Mutating an antibody Fv against a Pandoraea secretion chaperone

The starting design was an antibody Fv that sat on a mostly helical surface of its target, a CesD/SycD/LcrH family type III secretion system chaperone from Pandoraea. All structures were modeled, and the binding effects estimated from them have not been tested experimentally.

Target sequence: MIPSAAVDVARQQKGIEMRPEAPHSDPEDRAAFLHACARYDAGDHESAVTHLTALLRKRPLHLGALKLLGYALYEREAYALAASPLITAAMLDSEDPEPAYVAACCLIKTQDVELARSVLQAVAEISRRIPLHAEFGLRARQLLATL

Starting design: VH: QVQLQQSGADLVRPGASVKLSCTASGFPFFQFSMHWVKQRPEQGLEWIGRIKIRQKKTKYAPKFQDKATLTADTSSNTAYLQLSSLTSEDTAVYYCGRIWIATSWGQGTTLTVSS VL: DIVMTQSQKLMSTSVGDRVSITCKASQIISNFLAWYQQKPGQSPKPLIYLTSFRFTGVPDRFTGSGSGTDFTLTINNVQSDDLADYFCLQLSQMPLTFGAGTKLELK

This is the structural model for those sequences.
């Protein structure tokens, strides 16, 4: 059984809460992301993956889509595929430990233990600096202890 | 499966404050915004505001700017709506939900403000 | 604020009928429009998002259409279980705003 914490999804639903005056947002991209979120939240992770993959071909660095794609792939137990978008999201949002934590979970599932250890150490460091993320620090240290 | 469980009905006096809760399961609480909606039979549904859980950033409808305070506790996966200086106009059903993405709502909390 | 207008507050129908519920926005909201169903004592149930996409579990007889400012929820082959309040929500900009609702009842 996968813990609910290991399935944490894209931070900031910013793309879902799009405003008309957002100068960088294409309305079609906003709608595509909202559609993918709706599929994910309904439990249709396969459909979410399809729509997020299409969006990321158009917008390769869309942070919300990278996170949600990784989480949807994680829910599909496609761990090898999930790790890459999650690591990319972690690099783009260095203050959010969740994508990195889920990526480490994926790496453990694919037997990439040394890389998982390195990623979990980074999660612990982020969480130490940012009190809001203390929960992920604890989870990361607990998971490290089992490796 | 996303689930949002709200606190039970509450009866409070005018002038008091109340804190309504909404506990999330079945999705990553930390990454999502939580929205709050007020419903009265004669005035319909009114959006109160939303909180971006990770940043603790809030946005309120102008009508609720001085009435409502949204907070969240990630360790308990719980979002809160605090209503201050209660009057009979605050008697309503209050919902939490992911309304911006339009996918799920809590069961609602009935608040009665009675002198 | 964007005002969402549902011009009919009450619509009477019979089982098997086709019903159209309308919603008009005071300014262009593109396709950022959702529809909800609500029965007494229950929370709103999502039906349609982005104007025309059904949420999982919503029967095919519910369809959404429209664009810009004019939107329609169509219920084909109305069932007794469809008797409820229906309201729209615009998701284009904050504050998010709801239509006042349309009650669908049996004649």
């Amino acid at each position: 059984m996968i813990p609910s914490a290991a399935v944490d999804v894209a931070r900031q639903q910013k793309g879902i809460e799009m405003r008309p005056e957002a100068p960088h947002s294409d309305p079609e991209d906003r709608a595509a992301f909202l559609h993918a979120c709706a599929r994910y939240d309904a439990g249709d992770h396969e459909s979410a993956v399809t729509h997020l993959t299409a969006l990321l071909r158009k917008r390769p660095l869309h942070l919300g889509a990278l996170k949600l794609l990784g989480y949807a792939l994680y829910e599909r137990e496609a761990y090898a595929l999930a790790a890459s978008p999650l690591i990319t999201a972690a690099m783009l949002d260095s203050e959010d430990p969740e994508p990195a934590y889920v990526a480490a979970c994926c790496l453990i599932k694919t037997q990439d233990v040394e890389l998982a250890r390195s990623v979990l150490q980074a999660v612990a460091e982020i969480s130490r600096r940012i009190p809001l993320h203390a929960e992920f620090g604890l989870r990361a240290r607990q998971l490290l202890a089992t490796l | 499966q996303v689930q949002l469980q709200q606190s039970g009905a509450d009866l409070v006096r005018p002038g008091a404050s109340v804190k309504l809760s909404c506990t999330a399961s079945g999705f990553p609480f930390f990454q999502f915004s939580m929205h709050w909606v007020k419903q009265r039979p004669e005035q319909g549904l009114e959006w109160i505001g939303r909180i971006k859980i990770r940043q603790k950033k809030t946005k309120y409808a102008p009508k609720f700017q001085d009435k409502a305070t949204l907070t969240a506790d990630t360790s308990s996966n719980t979002a809160y709506l605090q209503l201050s200086s209660l009057t009979s106009e605050d008697t309503a059903v209050y919902y939490c939900g992911r309304i911006w993405i339009a996918t799920s709502w809590g069961q609602g909390t009935t608040l009665t403000v009675s002198s | 604020d964007i005002v969402m207008t549902q011009s009919q507050k009450l619509m009477s129908t019979s089982v098997g009928d086709r019903v159209s519920i309308t919603c008009k926005a005071s300014q262009i909201i593109s396709n950022f429009l959702a529809w909800y169903q609500q029965k007494p004592g229950q929370s709103p149930k999502p039906l349609i998002y982005l104007t025309s996409f059904r949420f999982t579990g919503v029967p095919d007889r519910f369809t959404g259409s429209g664009s810009g400012t004019d939107f329609t929820l169509t219920i084909n082959n109305v069932q007794s279980d469809d008797l409820a309040d229906y309201f729209c929500l615009q998701l284009s900009q904050m504050p998010l705003t709801f239509g006042a609702g349309t009650k669908l009842e049996l004649k």

Residues were numbered sequentially along each chain, not by an antibody scheme. Light Phe32, Tyr49, Leu50 and Phe53 lay along the target helix bearing Arg30, Ala31, Leu34, His35 and Ala38. Heavy Ile101 leaned on the same helix, and heavy Arg98 formed a salt bridge with target Asp41. On a second patch, heavy Phe30 met target His133 and Phe136, while heavy Gln31 and Arg54 engaged acidic side chains.

The first variant combined heavy p.Arg54Gly in CDR-H2 with light p.Tyr49Trp in the framework, and computed binding went down. Heavy Arg54 had paired with target Asp93, and light Tyr49 had hydrogen-bonded to target His35 while resting against Ala38. The variant could not be placed reliably. Glycine removed a charge and tryptophan replaced the phenol with a larger ring, so either could have been responsible.

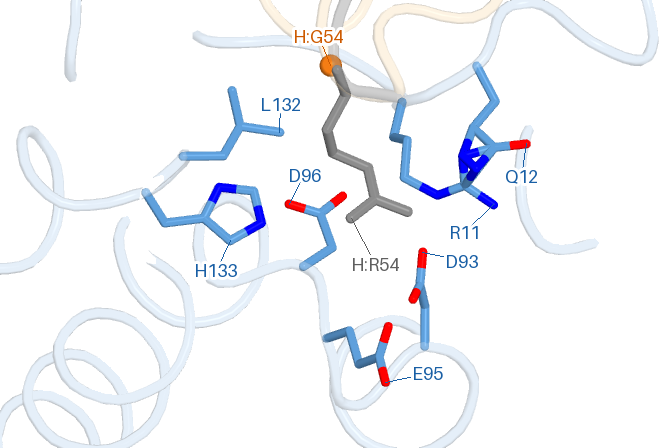
Heavy p.Arg54Gly is overlaid on the earlier pose near target Asp93, Asp96 and His133, with the old side chain gray, the new residue orange and the target's residues blue. Dashes in these pictures mark polar contacts in a single prediction; the text counts only contacts that most of the models share.

Heavy p.Phe32Pro, alone in CDR-H1, ranked better and became the working design. Neither residue held a lasting target contact, but the pose moved. Heavy Phe29 gained packing against target Tyr74 and Val102, and heavy Phe30 reached target Leu68. Heavy Gln31 lost its hydrogen bonds to target Asp96 and Glu98, and heavy Arg54 its bridge to target Asp93. Proline restricts the backbone, and may have favored a loop shape whose hydrophobic packing outweighed those polar losses.

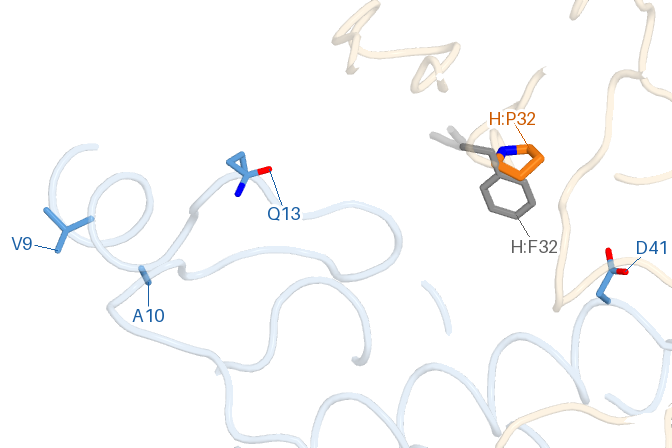
Heavy p.Phe32Pro is shown with target Val9, Ala10, Gln13 and Asp41.

Light p.Leu50Thr in CDR-L2 gave a large predicted loss. The leucine had lain against target Ala31 and His35, and with threonine no dependable pose emerged. A shorter, more polar side chain probably could not cover that face of the helix.

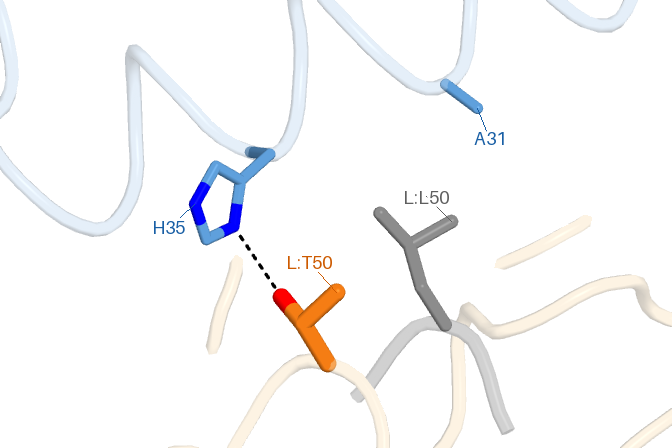
Light p.Leu50Thr appears beside target Ala31 and His35.

Light p.Tyr49Arg, p.Thr56Ser and p.Gln93Leu together ranked far worse. Light Tyr49 had hydrogen-bonded to target His35, and light Thr56 in CDR-L2 to target Arg39, whereas light Gln93 in CDR-L3 had no regular partner. The new contacts were uncertain. Trading an aromatic ring for a positive charge near target Arg39 was a plausible cause, though this variant did not isolate it.

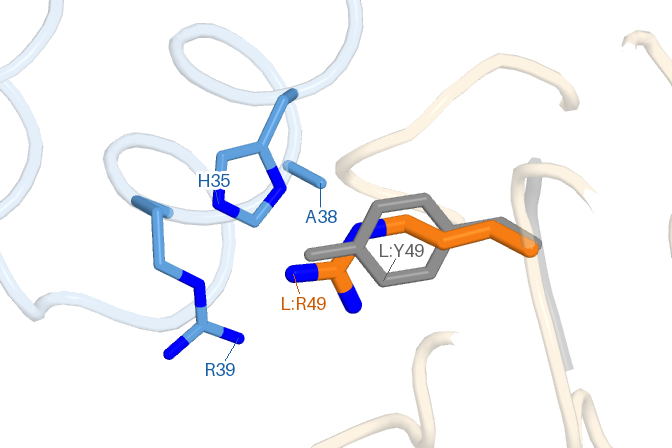
Light p.Tyr49Arg is superimposed on the earlier pose with target His35, Ala38 and Arg39.

With heavy p.Phe29Ser and p.Phe30Tyr plus light p.Tyr49Glu, computed binding fell steeply. In CDR-H1, Phe29 had nestled among target Tyr74, Tyr101 and Val102, and heavy Phe30 among target Tyr40, Leu68 and Tyr71. No trustworthy pose was found. Serine and glutamate each took away a ring, which likely weakened the packing of both chains at once.

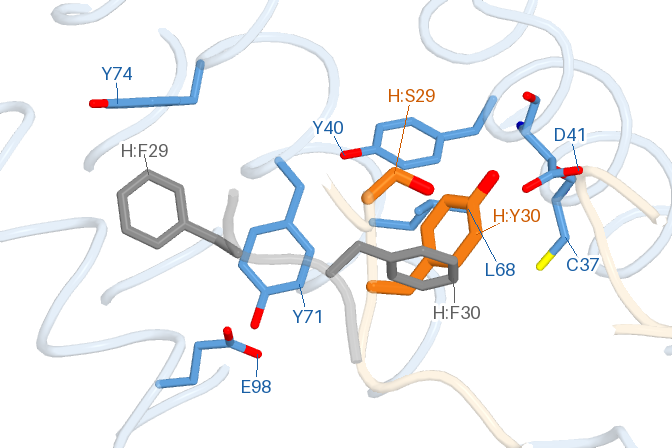
Heavy p.Phe30Tyr and p.Phe29Ser are overlaid on the earlier pose near target Tyr40, Leu68, Tyr71 and Tyr74.

The variant carrying heavy p.Arg54His, p.Lys59Asp and p.Trp100Leu was expected to be a weaker binder. Heavy Arg54 had by now formed a salt bridge with target Glu98. Histidine lost that bridge, although it kept the packing on target Glu98 and Phe136 and added a backbone hydrogen bond with His133. In CDR-H3, leucine only grazed target Leu34, where tryptophan had packed, and heavy Ile101 picked up that contact. Heavy position 59 made no steady contact either way. The lost charge pair or the smaller hydrophobic surface could have explained the decline.

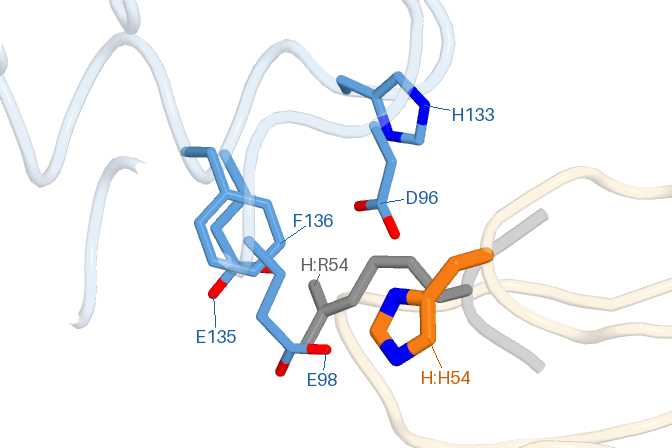
Heavy p.Arg54His is drawn with target Asp96, Glu98, His133 and Phe136.

Heavy p.Phe29Tyr with p.Phe30Gly produced a predicted gain, and both were carried forward. The tyrosine settled against target Tyr71, Tyr74, Glu98 and Val102 and made a backbone hydrogen bond with Tyr40. Glycine gave up the old ring's packing but formed a backbone hydrogen bond with target Glu98. One aromatic residue with a flexible neighbor may have fitted this tyrosine-rich site more closely than two adjacent rings.

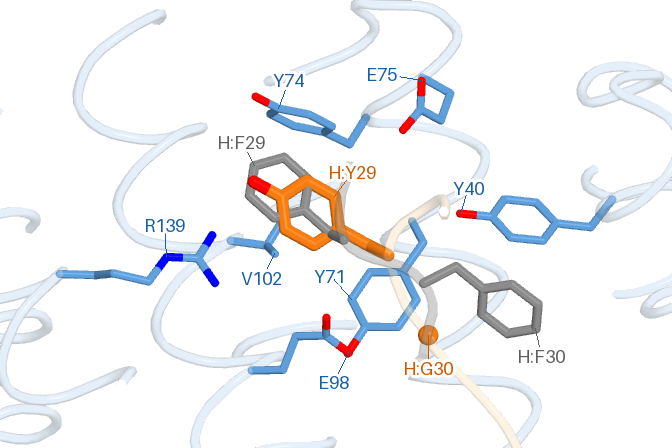
Heavy p.Phe29Tyr and p.Phe30Gly appear among target Tyr40, Tyr71, Tyr74, Glu98 and Val102.

Heavy p.Tyr29Trp, joined by light p.Phe32Leu and p.Tyr49Asp, was expected to hurt severely. Light Phe32 in CDR-L1 had spanned target Pro27, Arg30, Ala31 and Leu34, and both replaced tyrosines had supplied packing and hydrogen bonds. The variant's placement was unresolved. Tryptophan may have crowded its site, while the light chain lost two rings from the helix.

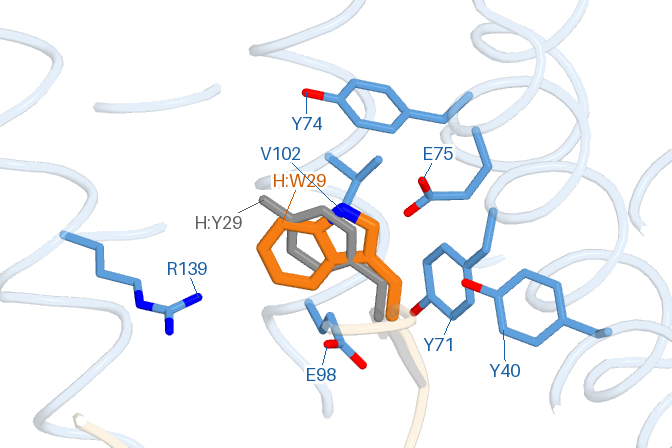
Heavy p.Tyr29Trp is shown with target Tyr40, Tyr71, Tyr74 and Val102.

For heavy p.Lys56Gln and p.Trp100Tyr with light p.Phe53Tyr, computed binding went up, and all three entered the working design. Packing persisted between heavy Gln56 and target Leu132, heavy Tyr100 and target Leu34, and light Tyr53 and target His35. Hydrogen bonds appeared from heavy Tyr100 to target Arg30 and from the unchanged light Tyr49 to target Arg39. Adding polar contacts while retaining rings seemed useful, but no single mutation could be credited.

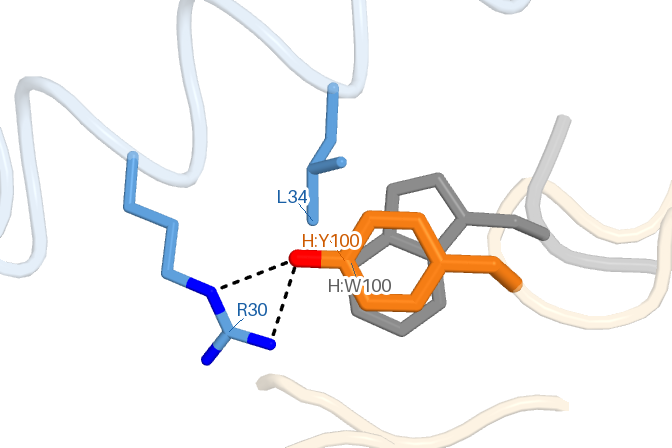
Heavy p.Trp100Tyr sits beside target Arg30 and Leu34.

Light p.Tyr49Arg, now tried alone, ranked far worse. Tyrosine had hydrogen-bonded to target His35 and Arg39 and packed against His35 and Ala38, and arginine left no reliable pose. Repulsion from target Arg39 was possible, but variants with tryptophan, glutamate or aspartate here had also ranked worse, albeit alongside other mutations. Loss of tyrosine's particular ring and hydroxyl was the reading that fitted them all.

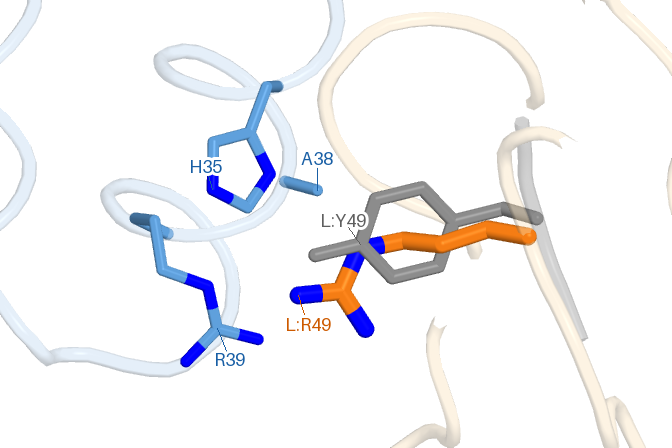
Light p.Tyr49Arg is laid over the earlier pose beside target His35, Ala38 and Arg39.

Light p.Asn31Thr, p.Leu91Val and p.Ser92Asp were together expected to help, and were kept. In CDR-L3, Asp92 retained serine's backbone hydrogen bond with target Arg30 and added a salt bridge to it. Light Val91 lost leucine's backbone bond to that arginine, and light position 31 still only brushed target Ala31. Heavy Gln1 also came to rest on target Ala42. The new charge pair was a likely contributor, though it was not tested separately.

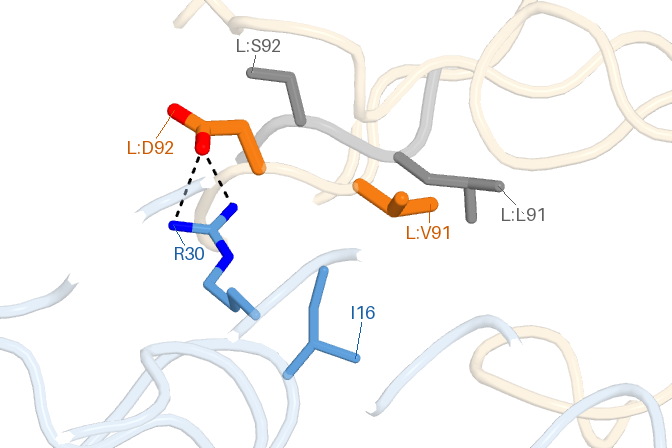
Light p.Ser92Asp and p.Leu91Val are drawn with target Ile16 and Arg30.

Heavy p.Pro28Thr, p.Gln55Tyr and p.Ala102Ile left computed binding essentially unchanged and were not adopted. Where heavy Gln55 had skimmed target Leu132, tyrosine hydrogen-bonded to target Lys67 and Asp93 and lay against Asp93, Glu95 and Asp96. Heavy position 28 switched from target Tyr40 to Glu75, heavy position 102 lost its faint touch on target Asp41, and heavy Gln1 no longer packed against target Ala42. The contacts did not clearly explain why the added bonds brought no predicted gain.

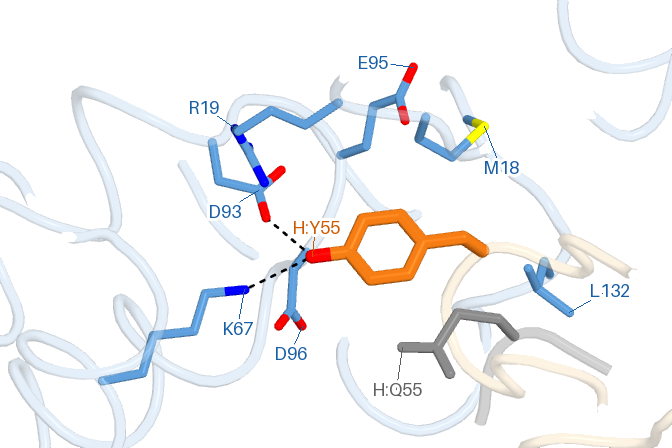
Heavy p.Gln55Tyr appears with target Lys67, Asp93, Glu95, Asp96 and Leu132.

Combining heavy p.Tyr100Met with light p.Asp92Ile and p.Leu96Lys led to a predicted loss. The pose shifted, and methionine scarcely reached target Leu34, against which the tyrosine had rested. Isoleucine kept the backbone bond with target Arg30 but lost the salt bridge, while lysine brought a positive charge near that arginine from a previously uninvolved position. Both packing and charge matching probably suffered.

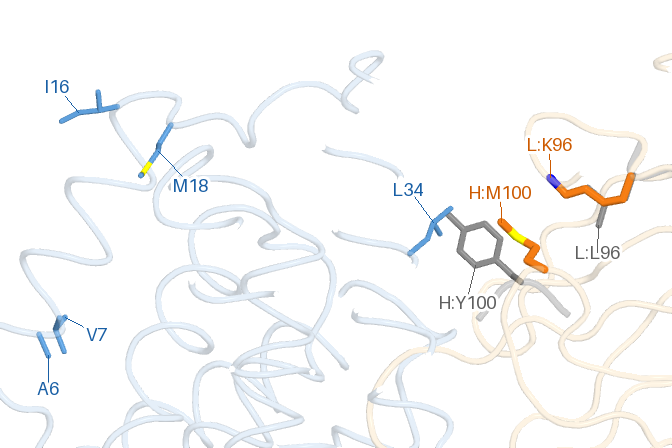
Heavy p.Tyr100Met and light p.Leu96Lys are shown with target Ile16, Met18 and Leu34.

Heavy p.Ser33Arg with light p.Leu50Asn and p.Leu96Thr was expected to make a much weaker binder. Light Leu50 had covered target Ala31, Leu34 and His35, whereas asparagine merely grazed Ala31. The other two positions lacked steady contacts before and after, and heavy Gln1 lost its packing on target Ala42. As with threonine at light position 50, reduced hydrophobic cover was the likeliest explanation.

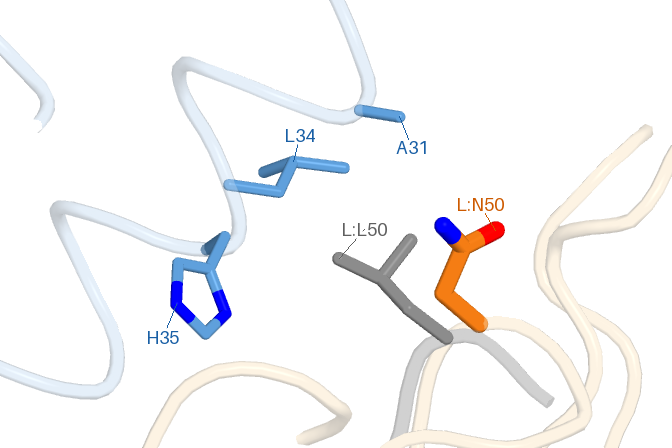
Light p.Leu50Asn is drawn beside target Ala31, Leu34 and His35.

The best design overall carried heavy p.Phe29Tyr, p.Phe30Gly, p.Phe32Pro, p.Lys56Gln and p.Trp100Tyr, and light p.Asn31Thr, p.Phe53Tyr, p.Leu91Val and p.Ser92Asp. It ranked far better than the start, with a confidently modeled interface. Heavy Tyr100 still rested on target Leu34, though its hydrogen bond to target Arg30 had not persisted.

Final design: VH: QVQLQQSGADLVRPGASVKLSCTASGFPYGQPSMHWVKQRPEQGLEWIGRIKIRQQKTKYAPKFQDKATLTADTSSNTAYLQLSSLTSEDTAVYYCGRIYIATSWGQGTTLTVSS VL: DIVMTQSQKLMSTSVGDRVSITCKASQIISTFLAWYQQKPGQSPKPLIYLTSYRFTGVPDRFTGSGSGTDFTLTINNVQSDDLADYFCLQVDQMPLTFGAGTKLELK

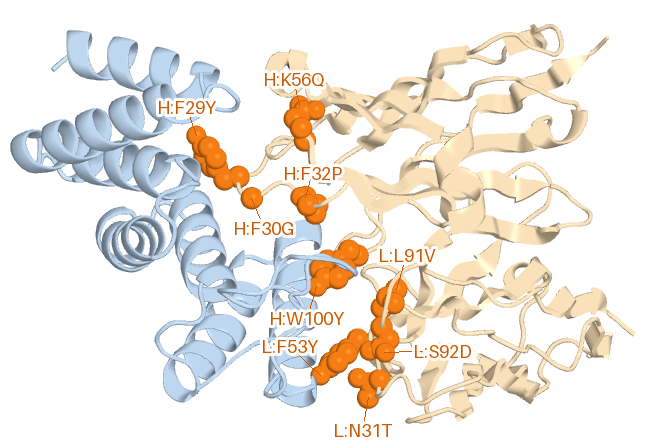
The whole final complex is shown with the target pale blue, the binder pale orange and side chains that differ from the start as orange spheres.

Along the target helix from Arg30 to Ala42, the predictions favored tyrosine at light 49 and leucine at light 50, each supported by a single mutation. Grouped mutations and contacts also pointed to rings at light 32, light 53 and heavy 100, with light Asp92 opposite target Arg30 and heavy Arg98 opposite target Asp41. On the patch around target Tyr71, Tyr74 and Glu98, they favored heavy Tyr29 and Gly30 in a loop containing Pro32, with heavy Arg54 facing target Asp96 and Glu98. They argued most clearly against small polar residues at light 50 and charged ones at light 49. More tentatively, they disfavored removing heavy Arg54, placing serine or tryptophan at heavy 29, dropping the ring at heavy 100, or bringing positive charge near target Arg30.